# An antibody against a helix of ketohydroxyglutarate aldolase

Let's begin with an arginine. It sits near the end of a helix in ketohydroxyglutarate aldolase from Rhodococcus, where small hydrophobic residues give way to long polar ones. Our binder is an antibody Fv, with a heavy and a light chain.

Here is the target: MIGITVTVDADHLDNIEAVGAALRQRGMRVDQILGTIGIISGAVGDEDRTVLESVPGVQSVETENTIRIPPPDADPQ

And here is the starting antibody: VH: QVQLQQPGAELVKPGASVKLSCKASGYTISTYAMNWVKQRPGQGLEWIGNIWPALGYINYNERFKSKATLTVDTSSSTAYMQLSSLTSDDSAVYYCARGENLDTSMAYWGQGTLVTVSA VL: EIVMTQAAPSVPVTPGESVSISCRSSKSFPEDSANVRLYWFLQRPGQSPQLLIYRASTRYSGVPDRFSGSGSGTAFTLRISRVEAEDVGVYYCLQDLQLPITFGAGTKLELK

Folding the sequences together gives this model.
Amino acid sequence: MIGITVTVDADHLDNIEAVGAALRQRGMRVDQILGTIGIISGAVGDEDRTVLESVPGVQSVETENTIRIPPPDADPQ
Amino acid sequence: QVQLQQPGAELVKPGASVKLSCKASGYTISTYAMNWVKQRPGQGLEWIGNIWPALGYINYNERFKSKATLTVDTSSSTAYMQLSSLTSDDSAVYYCARGENLDTSMAYWGQGTLVTVSA
Amino acid sequence: EIVMTQAAPSVPVTPGESVSISCRSSKSFPEDSANVRLYWFLQRPGQSPQLLIYRASTRYSGVPDRFSGSGSGTAFTLRISRVEAEDVGVYYCLQDLQLPITFGAGTKLELK
């Protein structure tokens, strides 16, 4: 499973619990729902990530591995 | 308390359509997904689909995609399922069922509507 | 589509004995307990199904503690200790991990 952060659009903030439940049914492990800032965090299997974007209210799905340290060959010695 | 009220029976002719109702009380119907389940006499359970009213999100089992249409009227607190082009294979009990929270599926069930399709 | 298999269509039991009902899935469930979206239902004669167990092992409110669920991966078990006459009915497993939601074919519990 890969760690992800889902951003919920403004129109669905009042219904973020329903967005979370629908994401869980589509294969997301939901760890936290931060309703005031519109964030749902958790994890998903590689094959299920694309389907999460079909859930109404999902603005974006971002993987936690986007904050990787550059490889050593990218740095000067 | 949460209750889902369904009519007991519907007698319909082949080729017609029927619209089954599920009236919710004890909660706000838009808050949770509503599921529909088919059970032929003496047989097992089949999931037809669900509707997430707050999201306008509807999911159908592929087997029922051209047979069933799910809607919710939030003002009357009633979920509906329309079955089209009825045949004898559609004779069954149809349940509506709702989850309790994010962790449960189908914790609350209606009593079911027996649909009988006969010529 | 995830296929849920209950290999035994019926299980006879003597009142007071314990029984186990098996359910297997065609896809492995996640290892963490929060995502084991496997459920057990009882349908008594003439009644709607009722939820017994969710997340494979958690009893739903009001369910007697003689009902217990266990299992992981692809293999799950419902255990009923000290079976009573009111336990008669058909037991279904259900997965809500992936659409479409699917049920096992059911296992009928019968008193000898």

Every structure and binding effect we discuss is computed, and none comes from an experiment. Numbering runs sequentially along each chain, without an antibody numbering scheme.

Our arginine is target Arg24, and at the outset heavy Leu102 and light Arg37 lie against it. Heavy CDR-H2 covers the helix from target Ala18 to Arg26, while light CDR-L1 reaches target Arg29 in the following loop. Each variant is made from, and compared with, the best design so far, which we call the parent.

## The helix face

We first change heavy Tyr57 to His and light Asp96 to Leu. The pair is predicted to be severely damaging. In the parent, the tyrosine rests on target Ala22, Val55 and Pro56 and hydrogen bonds to Arg26, while the aspartate hydrogen bonds to target Gln25. Histidine has less reach and leucine's side chain cannot hydrogen bond, but the variant cannot be placed reliably, so those explanations remain guesses.

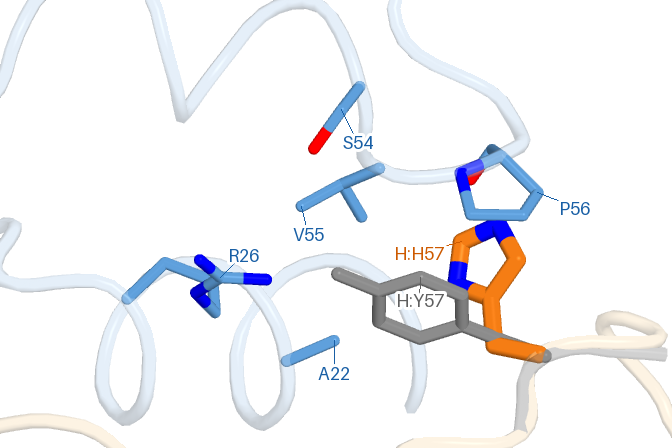
Heavy Tyr57 to His is overlaid on the parent's pose near target Ala22, Arg26 and Pro56, with the old side chain gray, the new one orange and the target blue. Only one of the repeated predictions is pictured each time, with dashes for its possible hydrogen bonds; the description keeps to bonds found in a majority of the models.

Now take heavy Trp52 to Ile with heavy Tyr57 to Asp, both in CDR-H2. This variant outperforms the parent in silico. The isoleucine keeps the tryptophan's contact with target Ala21 and Ala22, trading Gln25 for Ala18. The aspartate hydrogen bonds to target Gln25 and forms a salt bridge with Arg26. A compact hydrophobe plausibly suits the alanines, and an acid the helix's polar end, though we cannot divide the credit. Both changes carry forward.

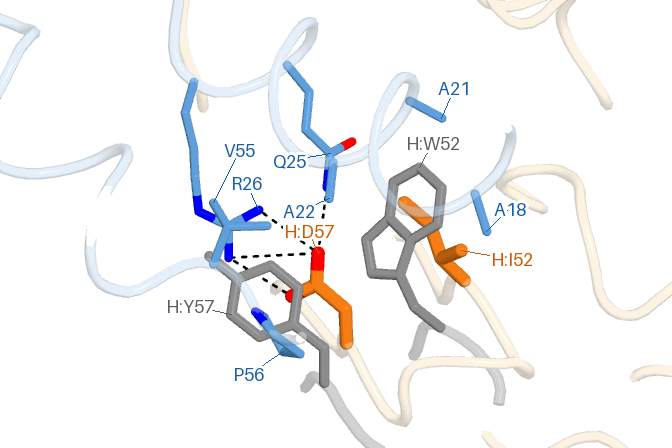
Heavy Trp52 to Ile and Tyr57 to Asp appear with target Ala18, Ala21, Ala22, Gln25 and Arg26.

Heavy Ala54 to Val with light Asp96 to Glu is predicted to be tolerated, without gain, so the parent stays. Valine touches target Asn15 as alanine does. Light Asp96, which in this parent forms a salt bridge with target Arg24, gives way to a longer acid that only grazes it. Heavy Asp57 also loses its bond to target Gln25. The contacts don't explain why these losses cost so little.

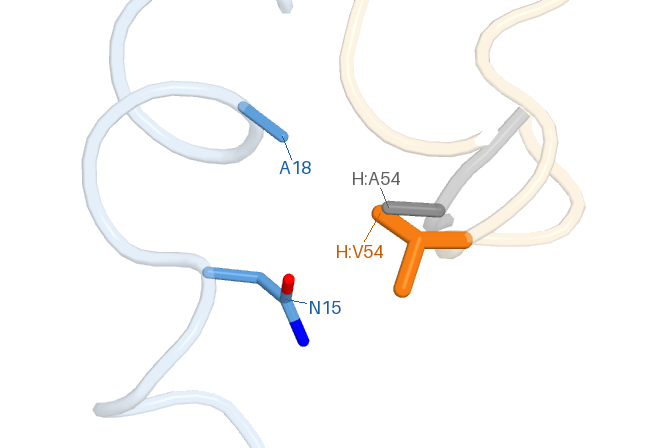
Heavy Ala54 to Val is shown beside target Asn15 and Ala18.

For heavy Leu55 to Gly with light Asn35 to Phe, the predicted effect is strongly negative. The antibody now sits differently. The phenylalanine leaves the asparagine's partner, target Arg29, for a patch including target Ala18, Val19 and Pro56, which heavy Leu55 covers in the parent. The glycine merely brushes target Met1 and Arg29. Removing one hydrophobic anchor while offering another may be what reorients the binder.

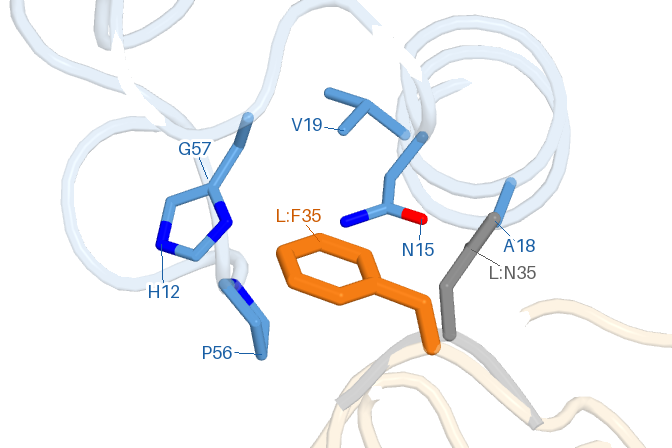
Light Asn35 to Phe, with the parent overlaid on the new pose, appears among target His12, Ala18, Val19 and Pro56.

## The end of the helix and the following loop

Next come heavy Asn101 to Thr and light Arg37 to Met, together computed to be unfavorable. The threonine loses the asparagine's contact with target Ala21. Light Arg37 looks awkward beside the like charge of target Arg24, but notice that it hydrogen bonds to the target backbone at Arg24 and Met28. Methionine keeps only the packing, so those bonds may be worth more than the repulsion costs.

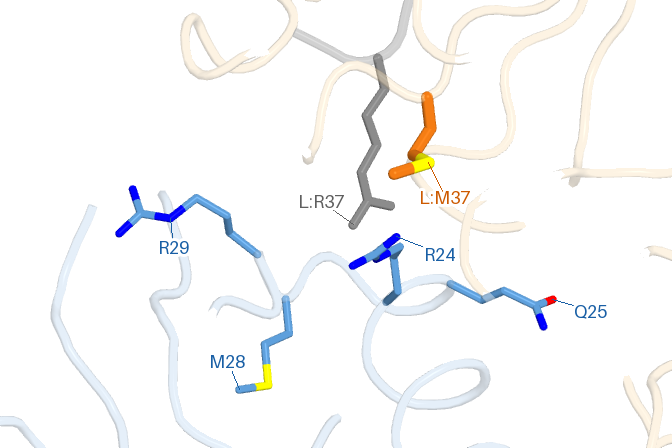
Light Arg37 to Met is drawn with target Arg24, Gln25, Met28 and Arg29.

Changing light Asn35 to Leu and light Gln98 to Lys is predicted to be advantageous. The leucine stays against target Arg29 and adds hydrophobic contact with Met1. In CDR-L3, a glutamine that scarcely reaches target Gln25 becomes a lysine forming a salt bridge with target Asp48. Either could account for the gain, and both enter the new parent.

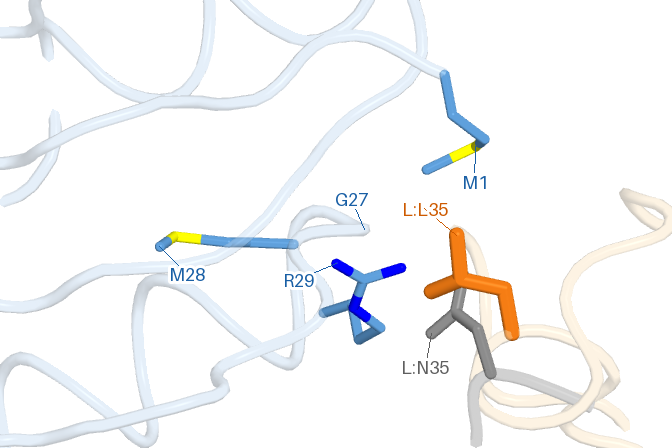
Light Asn35 to Leu appears beside target Met1, Gly27, Met28 and Arg29.

With heavy Ile52 to Phe and heavy Asn101 to Thr, the variant underperforms in silico. The ring shifts contact from target Ala18 to Gln25, and heavy Asp57 loses its bond to that glutamine. Neither residue at heavy position 101 holds a steady contact here, so crowding by the ring is a reasonable suspicion.

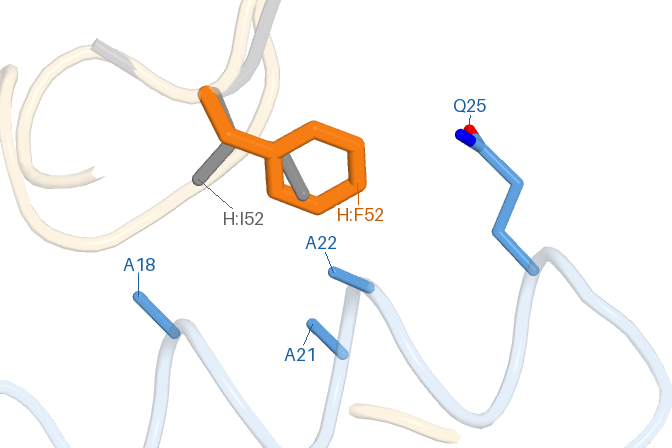
Heavy Ile52 to Phe is shown against target Ala18, Ala21, Ala22 and Gln25.

What about light Arg37 to Gln with light Lys98 to Tyr? The predicted effect is negative. The glutamine hydrogen bonds to target Arg24 but gives up the backbone of Met28, and heavy Asp103 and light Tyr39 lose their bonds to target Arg24. The new tyrosine replaces the salt bridge to target Asp48 with a hydrogen bond and packing. The thinner network around the target arginine may be the cost.

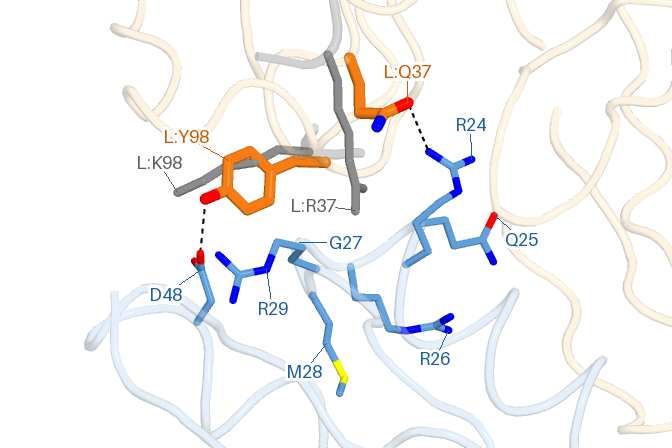
Light Arg37 to Gln and Lys98 to Tyr appear with target Arg24, Met28 and Asp48.

## The two flanks of the site

Heavy Ala54 to Tyr with light Leu35 to Tyr is computed to be neutral, and we keep the parent. The heavy tyrosine spreads beyond target Asn15, hydrogen bonding to Asp14 and the backbone of Asp11. The light tyrosine retains target Met1 and Arg29 and bonds to the backbone of Met28. Meanwhile, heavy Leu102 and Asp103 lose contacts with target Arg24, so gains at the edges may be offset at the center.

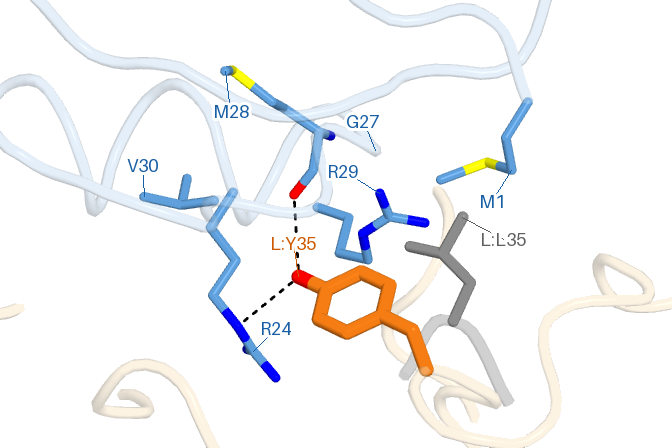
Light Leu35 to Tyr is drawn beside target Met1, Met28 and Arg29.

Heavy Thr31 to Asp with heavy Ile52 to Tyr is computed to be highly unfavorable. The threonine only skims target Ala18, and the aspartate finds no lasting partner. The tyrosine abandons target Ala18 and bonds to Gln25, which heavy Asp57 releases, while CDR-H3 loses contacts with target Arg24. Again a ring here seems to disturb its neighbors, though the added charge may contribute.

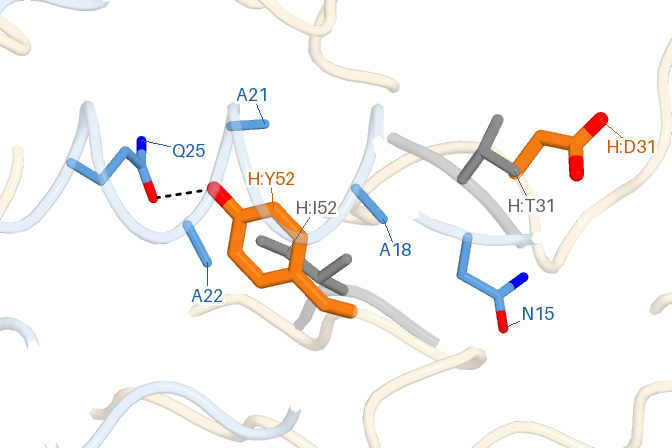
Heavy Thr31 to Asp and Ile52 to Tyr appear with target Asn15, Ala18, Ala22 and Gln25.

Now we change heavy Asp57 to Gly and light Leu35 to Thr, and the variant underperforms by a wide margin in silico. No dependable pose emerges, so we can reason only from the parent. Glycine removes the acid that engages target Gln25 and Arg26, and threonine offers less hydrophobic surface to target Met1 and Arg29.

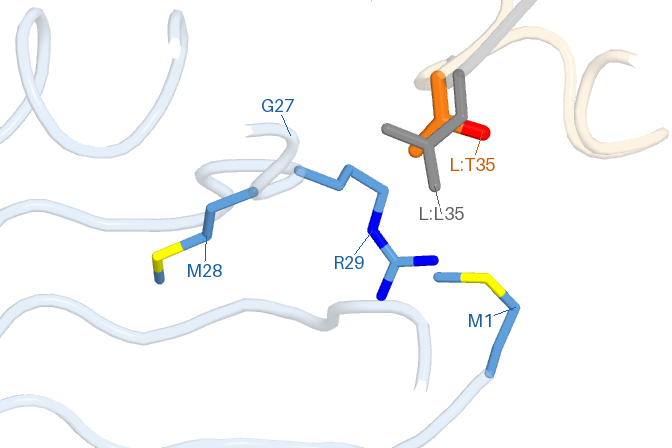
Light Leu35 to Thr is overlaid on the parent's pose near target Met1 and Arg29.

Heavy Thr31 to Phe with light Asp32 to Glu is predicted to be damaging. The ring, like the threonine, makes only glancing contact around target Ala18. The glutamate preserves the salt bridge to target Arg29 but no longer lies against Met1, and heavy Leu102 loses its packing against target Arg24. The acid's length may matter along with its charge.

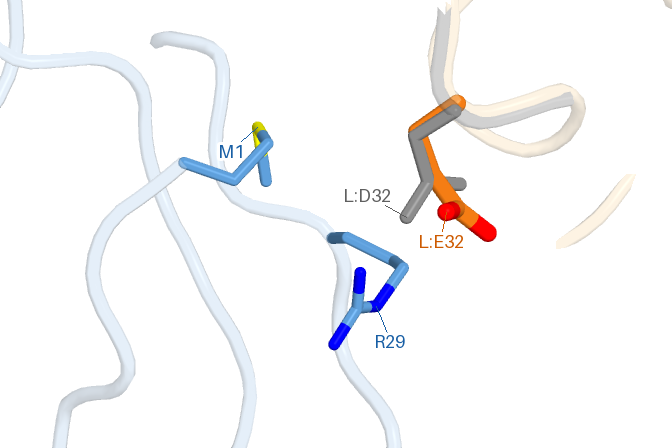
Light Asp32 to Glu is shown with target Met1 and Arg29.

## Around CDR-H3 and CDR-L3

The predicted effect of heavy Thr104 to Asp with light Arg37 to Asn is negative. You might expect the acid to pair with target Arg24, but it hardly reaches it, just like the threonine. The short asparagine loses the bonds to the target backbone at Arg24 and Met28, which seems the likelier cause.

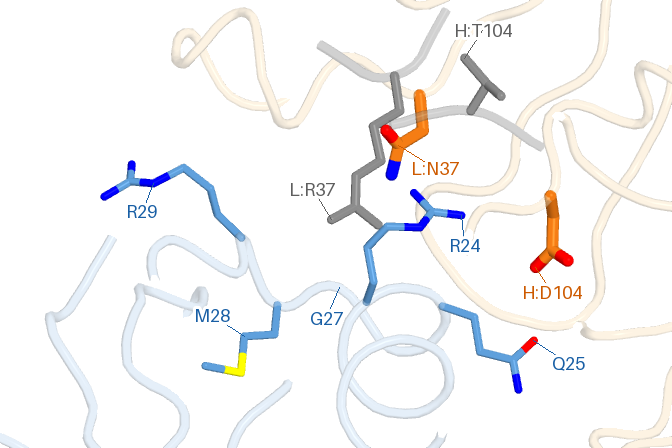
Heavy Thr104 to Asp and light Arg37 to Asn appear near target Arg24, Gln25 and Met28.

Light Leu97 to Gln with light Leu99 to Phe is computed to be unfavorable. The glutamine loses a faint contact with target Gln25 through Gly27. The phenylalanine rests on target Gln25 as leucine does, but heavy Asp57 loses its bond there and light Asp32 its packing against target Arg29. Extra bulk may be shifting the neighboring loops.

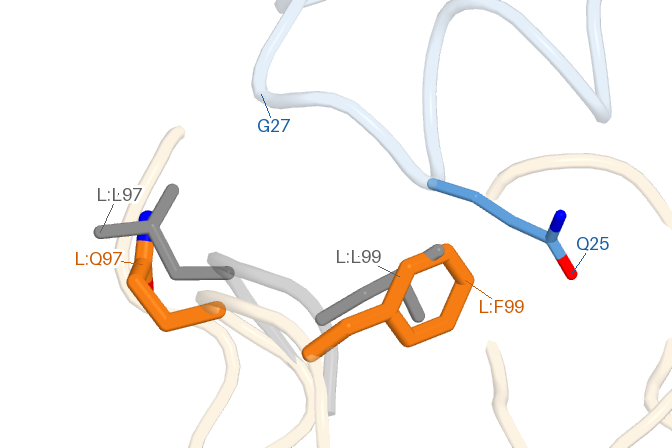
Light Leu97 to Gln and Leu99 to Phe are drawn with target Gln25 and Gly27.

Heavy Ser105 to Asp with light Lys98 to Tyr is predicted to be tolerated, level with the parent, which stays. Serine and aspartate alike only graze target Arg24. The tyrosine gives up the salt bridge to target Asp48 and just brushes Asp46. That suggests the bridge is dispensable, and that light Arg37 to Gln is the costlier half of the earlier pairing with this tyrosine.

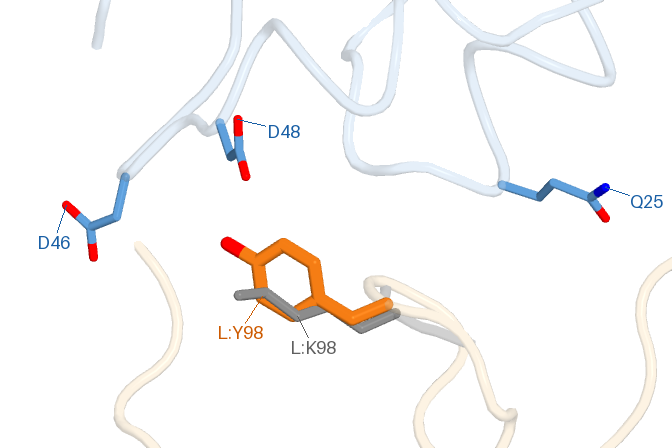
Light Lys98 to Tyr appears with target Gln25, Asp46 and Asp48.

## The whole interface

The best design carries heavy Trp52 to Ile, heavy Tyr57 to Asp, light Asn35 to Leu and light Gln98 to Lys. It far outperforms the start in silico, and its interface is modelled with confidence.

Here is its sequence: VH: QVQLQQPGAELVKPGASVKLSCKASGYTISTYAMNWVKQRPGQGLEWIGNIIPALGDINYNERFKSKATLTVDTSSSTAYMQLSSLTSDDSAVYYCARGENLDTSMAYWGQGTLVTVSA VL: EIVMTQAAPSVPVTPGESVSISCRSSKSFPEDSALVRLYWFLQRPGQSPQLLIYRASTRYSGVPDRFSGSGSGTAFTLRISRVEAEDVGVYYCLQDLKLPITFGAGTKLELK

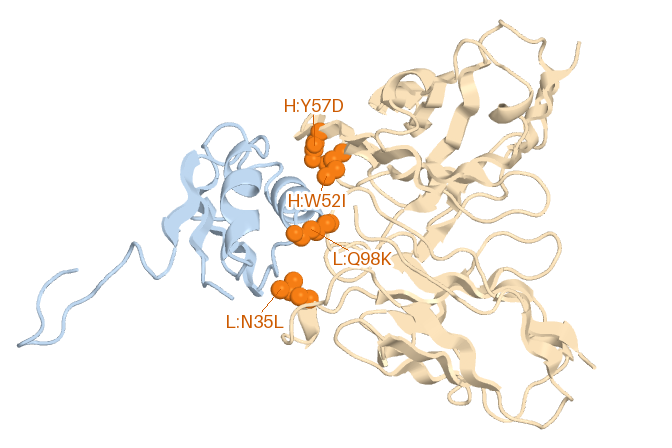
The final complex shows the target in pale blue and the binder in pale orange, with side chains that differ from the start as orange spheres.

So what does this target want? Our changes come in pairs, so each preference is an inference. Along the helix, the predictions favor aliphatic side chains at heavy 52 and 55, covering the target's alanines, Val19 and Pro56, and an aspartate at heavy 57 facing target Gln25 and Arg26. At the helix's end they favor light Arg37, which reaches the target backbone despite the nearby like charge. By target Met1 and Arg29, they favor a short acid at light 32 and leucine or tyrosine at light 35. Heavy 54 and light 98 appear more permissive.

The predictions argue against rings at heavy 52, glycine at heavy 55 or 57, and neutral replacements for light Arg37. They also show no reward for extra contacts at the rim when the hold on target Arg24 loosens in exchange.